We start with an 85-residue minibinder that sits against its target, a DUF306 domain-containing protein from Helicobacter, using a helix, a strand and a loop.

Here is the target: MKKYFWLLGLFMIGCGNAQNVDISGTWYLQTLSNNGRQINVSASESGAFVSFENGKVSGNAGCNQFFASYTSSGNAIQFSKAGMTRMMCANESMAVEDSLIKVLNDGTSQMSASHNELILQKGGVRAVFSR

And here is the starting design: SRFLRDRYLVTLDIRANRPITPDMERFAENYVDWLIKKIEKAGSGEIETVFNEPFYFPGGDDDDSSFYAEDNPYIYLKIRLRRIQ

In silico complex, binder last:
């Protein structure tokens, strides 16, 4: 009487565990730490942000504008050919920049991305962004 | 120099504190590609961009993360983009 095979969808998720969250758009710095010590990201002095679009990143690192190329794969992001302006700002803005550029400079940062949170880590620096 | 990129006639002038290297040219071309993408999103037809501030690159020898070393290479960019049909 029962003609229907109900295939239990044994949904085999492929080998990749990569949730390829699209990181395109503008992300604003929320917290910054260096070796567990929090760095004060003052809203009035450090409007730090990163904007990703089609393999290019631009933004403000706390004082200076920067630009680089990027590629990402799963839980890592590689930056290449980073360039930055070199103005002088208040000490608080320079303190943000000095730490933040460690995760944005040429090389590989560890990356964790969700819909509204982006975490970059390198060399004891942890930067948390939101969009 | 002048060249075509996508549907844009590009005028790109690079000035540097050193002889211009292939890496500097690659940076500048990548920056042009980024500007073209911005123009396409904004729907503009022509842009002239003049940067009064140079872009500094990291120092080479023993501090791979420093943009503030005394001798760092830098470039100025002057870029004009005009869409063509």

Every structure and change in binding we discuss is computed, and none has been confirmed by measurement.

The binder's first helix gathers F27, N30, Y31 and W34 around target F67. Its third strand runs along target M84 to R86, and the following loop reaches toward target M94, E97 and I101. We compare each variant with the best design so far, the incumbent, which supplies its remaining sequence. Mutations are always in the binder, and I label target residues as such.

## Design 1: F57A

F57, just past the third strand, rests on target G83. The predicted outcome of F57A is a large loss of binding, so we keep the starting design. The variant has no reliable placement on the target. Glycine leaves the target backbone exposed, and alanine is probably too small to cover it.

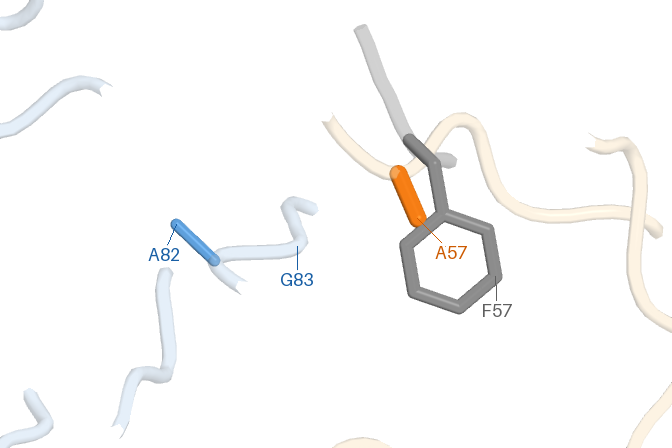
F57A beside target A82 and G83, with the old side chain gray, the new one orange and target residues blue. Each close-up shows one of several predicted models, with close polar atoms joined by dashes; the discussion ignores those that don't recur across predictions.

## Design 2: F55Y and F67M

Strand residue F55 lies against target M84 and T85, while the binder's loop residue F67 nestles among target A82, G83, M84, I101 and N105. The F55Y and F67M variant is one to drop, as it is predicted to bind far worse. No convincing complex emerges. Either mutation could disturb the packing around target M84.

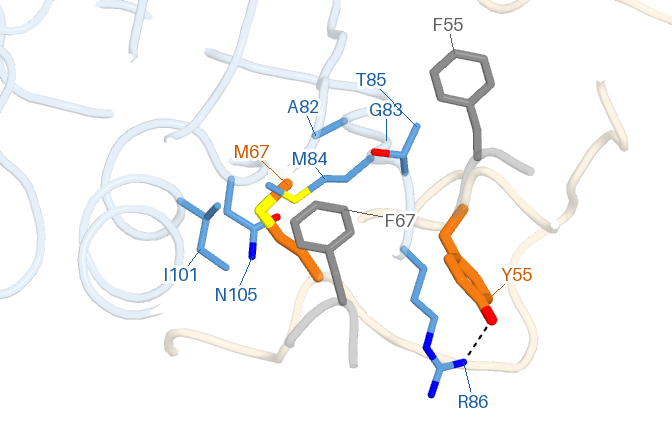
F55Y and F67M with target A82 through R86, I101 and N105.

## Design 3: F57I and Y68A

In the loop, F57 covers target G83, while Y68 hydrogen-bonds to target N64 and E97 and touches target M84, R86 and M94. The F57I and Y68A variant is a much weaker predicted binder than the incumbent. Its position is uncertain. Losing either ring could be responsible.

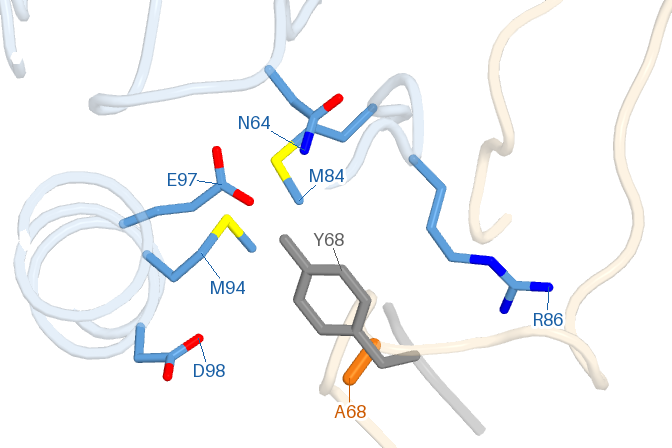
Y68A, laid onto the earlier pose, near target N64, M84, R86, M94 and E97.

## Design 4: K41E, F67Y and N72L

Helix residue K41 forms a salt bridge with target E53. In the loop, binder F67 fills the patch around target M84 and I101, and N72 grazes target R86. The computed outcome of K41E, F67Y and N72L is a large loss of binding. We have no trustworthy pose, but charge repulsion or a buried hydroxyl could contribute.

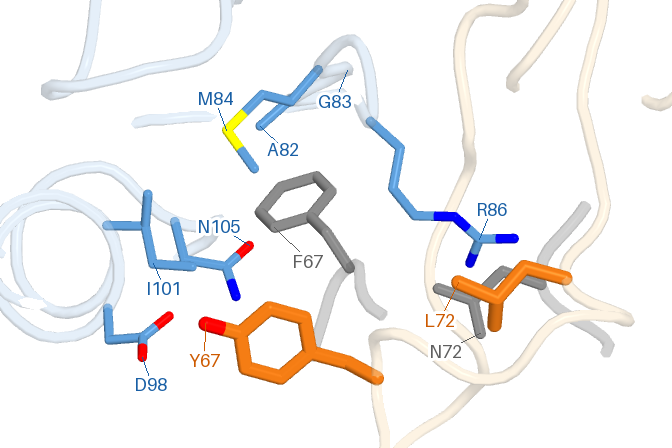
F67Y and N72L, laid onto the earlier pose, with target M84, R86, I101 and N105.

## Design 5: E29D, K37E and Y76D

Helix residue K37 leans on target E53, whereas E29 in that helix and Y76 in the fourth strand make no lasting target contact. The E29D, K37E and Y76D variant is a keeper, predicted to bind far better, and we carry all three mutations forward.

E37 now forms a salt bridge with target K56 and a hydrogen bond with target N54, while D29 and D76 remain unengaged. Elsewhere, F55 gains contact with target G83, and Y68 loses its packing against target R86. Better charge pairing at position 37 is the likeliest explanation, though this design cannot separate the three.

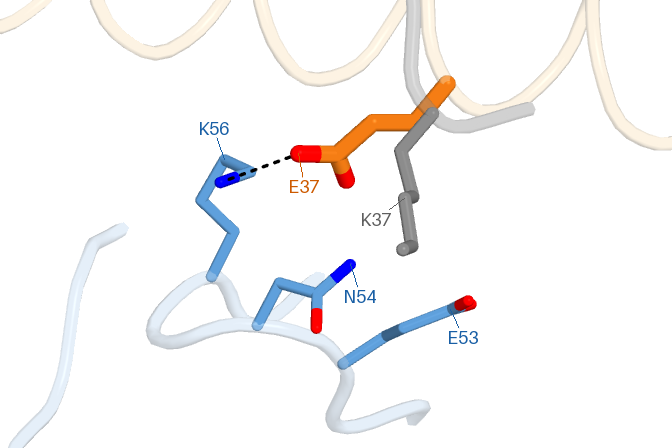
K37E with target E53, N54 and K56.

## Design 6: F57Y

In the new incumbent, F57 covers target A82 and G83. The F57Y variant is expected to be a much weaker binder than the incumbent. It finds no dependable pose. Only a hydroxyl has been added, which suggests little tolerance here for extra length or polarity.

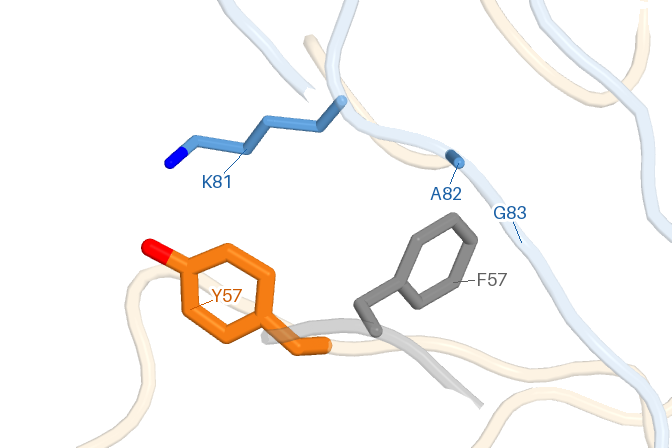
F57Y, laid onto the earlier pose, beside target K81, A82 and G83.

## Design 7: F27W and F57W

Helix residue F27 touches target F67 and G83, and F57 touches target A82 and G83. The modelled outcome of F27W with F57W is a loss of binding. W27 keeps its contacts and adds a hydrogen bond to the backbone of target F67, but W57 shifts to target K81. Binder F67 and A69 lose their backbone hydrogen bonds to target R86, although Y56 gains a bond to it. The larger rings may be displacing the loop.

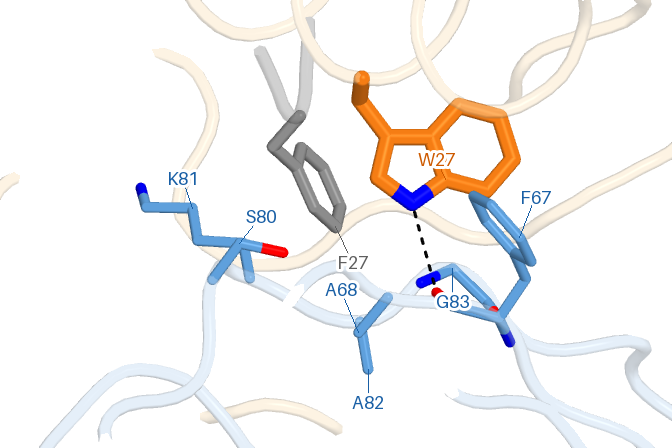
F27W with target F67, A68 and S80 through G83.

## Design 8: Y56L

Strand residue Y56 pairs backbone to backbone with target M84 and lies against target R86. We drop the Y56L variant, whose predicted binding is far worse. It cannot be placed with confidence. Leucine could make the same backbone bond, so the ring's contact with the arginine probably matters.

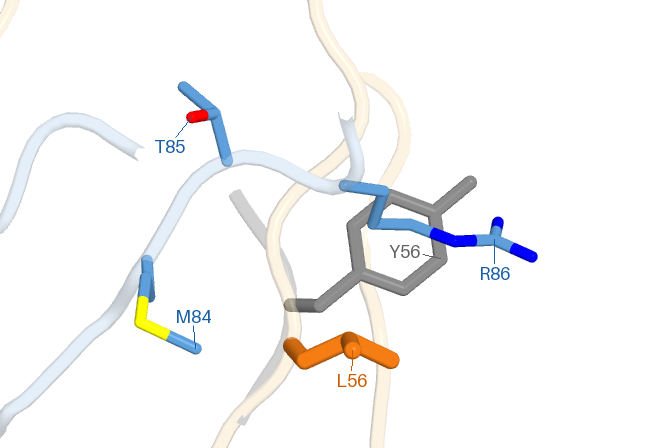
Y56L alongside target M84, T85 and R86.

## Design 9: K41Y

We return to K41 and its salt bridge with target E53. The K41Y variant is about level with the incumbent in predicted binding, so lysine stays. Y41 has no steady partner, while the third strand shifts its contacts, with F55 exchanging target G83 for target Q65 and T85. The salt bridge seems dispensable, unless those shifts compensate.

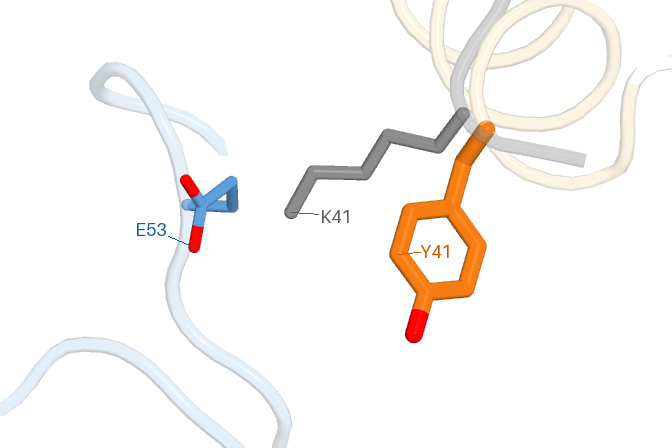
K41Y near target E53.

## Design 10: A69M

Loop residue A69 hydrogen-bonds through its backbone to target R86. The predicted outcome of A69M is a loss of binding. Yet M69 keeps that bond, and Y68 regains packing against the same arginine. The contacts do not explain this result.

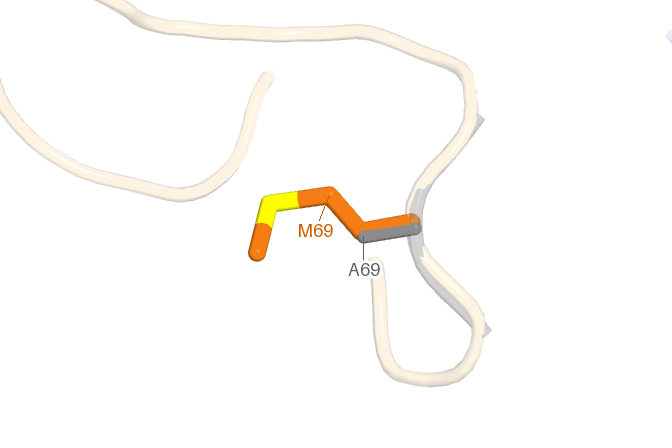
A69M, with no target residue close enough to be drawn.

## Design 11: W34F

Helix residue W34 lies across target strand residues K56, S58 and F67. The W34F variant is a keeper, with better predicted binding, and becomes the incumbent. F34 touches the same residues, so the contacts offer no clear reason. Perhaps the smaller ring fits this surface more comfortably.

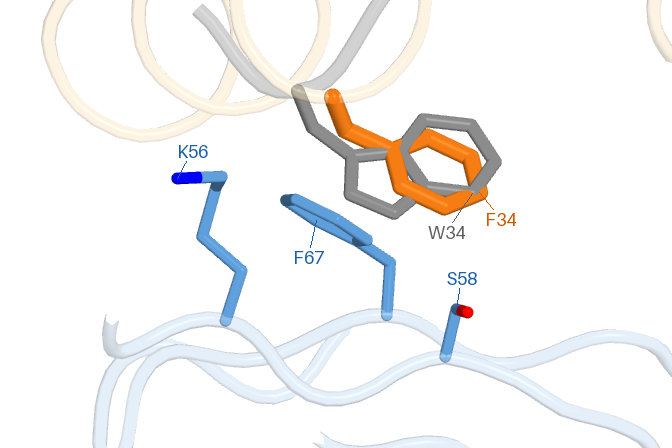
W34F against target K56, S58 and F67.

## Design 12: D23P and E53L

Helix residue D23 touches target K81, and the binder's strand residue E53 touches target T85. The D23P and E53L variant is a weaker predicted binder than the incumbent. Neither new residue holds a contact, and binder F67 loses its interactions with target A82, R86 and N105. Proline may disturb the helix, or leucine may alter how the strand sits.

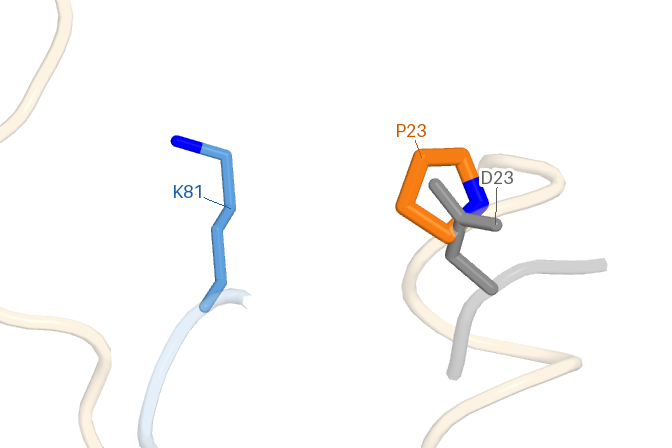
D23P near target K81.

## Design 13: R26Y, K41R and N72Q

Helix residue R26 sits near the like charge of target K81, while K41 and N72 only brush target E53 and R86, respectively. The computed outcome of R26Y, K41R and N72Q is a large loss of binding. Locally, things look favorable: Y26 rests on target K81 and R41 forms a salt bridge with target E53, though Q72 has no steady partner. Y68 gains a backbone bond to target R86 but leaves target M84. That loss may matter, but the contacts hardly explain so large a drop.

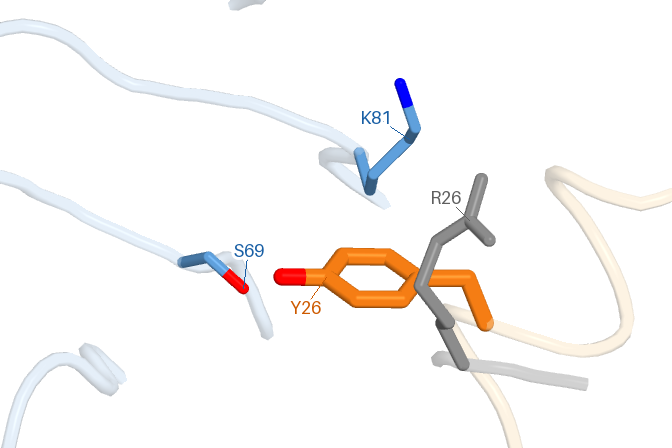
R26Y with target S69 and K81.

## Design 14: D23Y, F27Y and F57S

D23 meets target K81, F27 meets target F67, K81 and G83, and F57 covers target A82 and G83. The D23Y, F27Y and F57S variant is one to drop, expected to bind far worse. No reliable arrangement appears. Serine plausibly leaves the same gap as alanine at position 57, although the tyrosines may contribute.

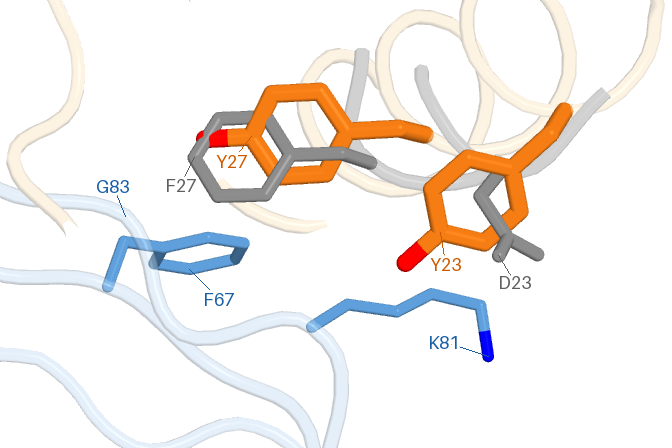
D23Y and F27Y, laid onto the earlier pose, with target F67, K81 and G83.

## Design 15: Y31L, E53D and F57L

Helix residue Y31 touches target F67, binder E53 touches target T85, and F57 lies over target A82 and G83. The Y31L, E53D and F57L variant is modelled as a much weaker binder than the incumbent. Its placement is unresolved. Leucine may be a poor substitute for a flat ring, but we cannot blame any single mutation.

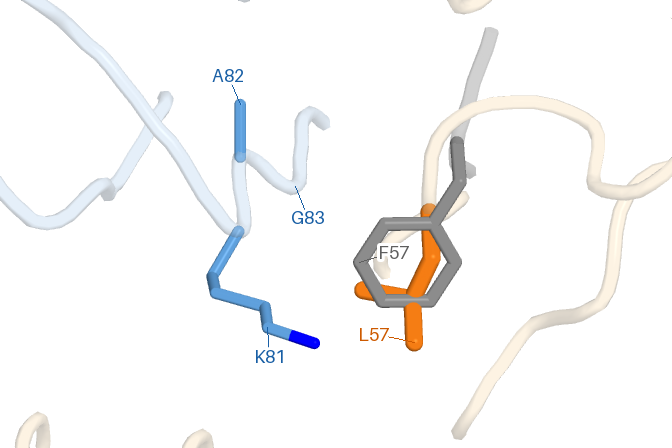
F57L beside target K81, A82 and G83.

## Design 16: Y68I

Y68 now rests against target M84 and R86 and hydrogen-bonds to target helix residues E97 and D98. The predicted outcome of Y68I is a large loss of binding. I68 makes only a backbone hydrogen bond to target R86, and binder F67 loses its own. Tyrosine probably suits this site because it offers both a ring for packing and a hydroxyl that reaches the acids.

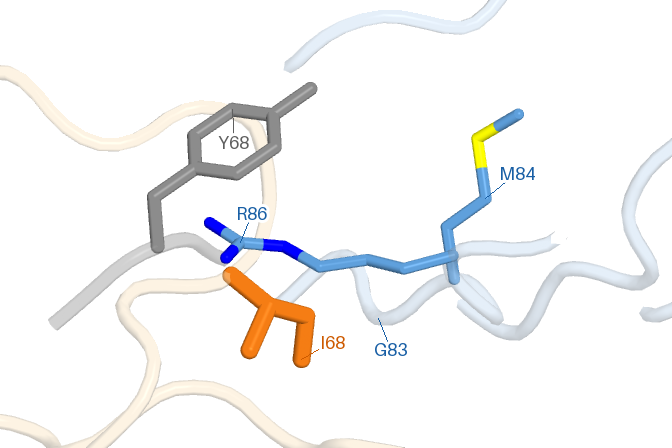
Y68I, with the old binder laid onto the new pose, near target G83, M84 and R86.

## Design 17: P54T and N72A

Strand residue P54 skims target M84, T85 and R86, and loop residue N72 grazes target R86. The P54T and N72A variant is a keeper, predicted to bind better, and becomes the incumbent. Both new residues still touch the target only lightly, so contacts leave the gain unexplained. Threonine generally suits a strand better than proline, but either mutation could be responsible.

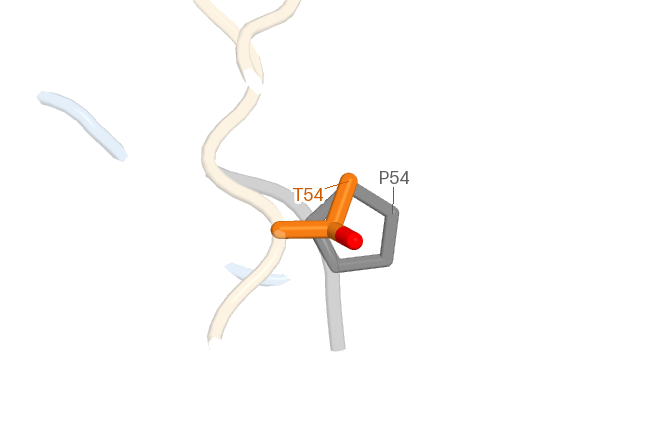
P54T, with no target residue near enough to be drawn.

## What this target wants

That last design is the best overall, with far better predicted binding than the start and a confidently modelled interface. It carries E29D, W34F, K37E, P54T, N72A and Y76D.

Its sequence is: SRFLRDRYLVTLDIRANRPITPDMERFADNYVDFLIEKIEKAGSGEIETVFNETFYFPGGDDDDSSFYAEDAPYIDLKIRLRRIQ

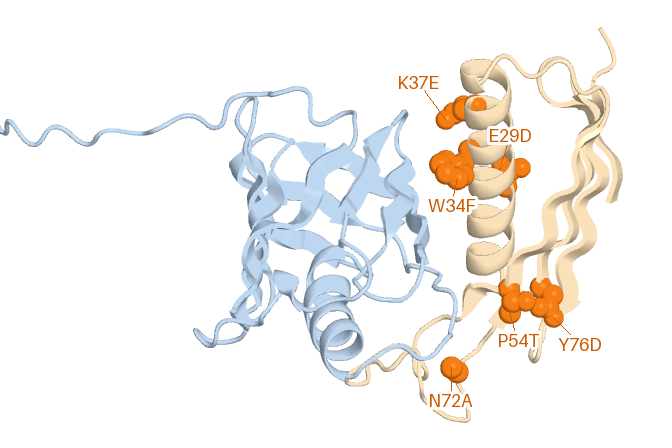
The final complex, with the target pale blue, the binder pale orange and side chains that differ from the start as orange spheres.

Along the binder's helix, the predictions favor a design with aromatic rings at 27, 31 and 34 around target F67, with phenylalanine preferred to tryptophan at 34. They also favor glutamate at 37, facing target N54 and K56, as well as threonine at 54 and alanine at 72, though each was tested only in combination.

In the binder's strand and loop, F55, Y56, F57, F67 and Y68 carry the interface around target A82 to R86. The clearest predicted preferences are tyrosine at 56 against target R86, phenylalanine at 57 over target G83, and tyrosine at 68 reaching target E97. Alanine is preferred to methionine at 69.

The predictions argue against trading these rings for small or aliphatic side chains, and against adding a hydroxyl or extra bulk at 57. They favor closely fitting aromatic side chains, with the backbone hydrogen bonds to target M84 and R86 left intact.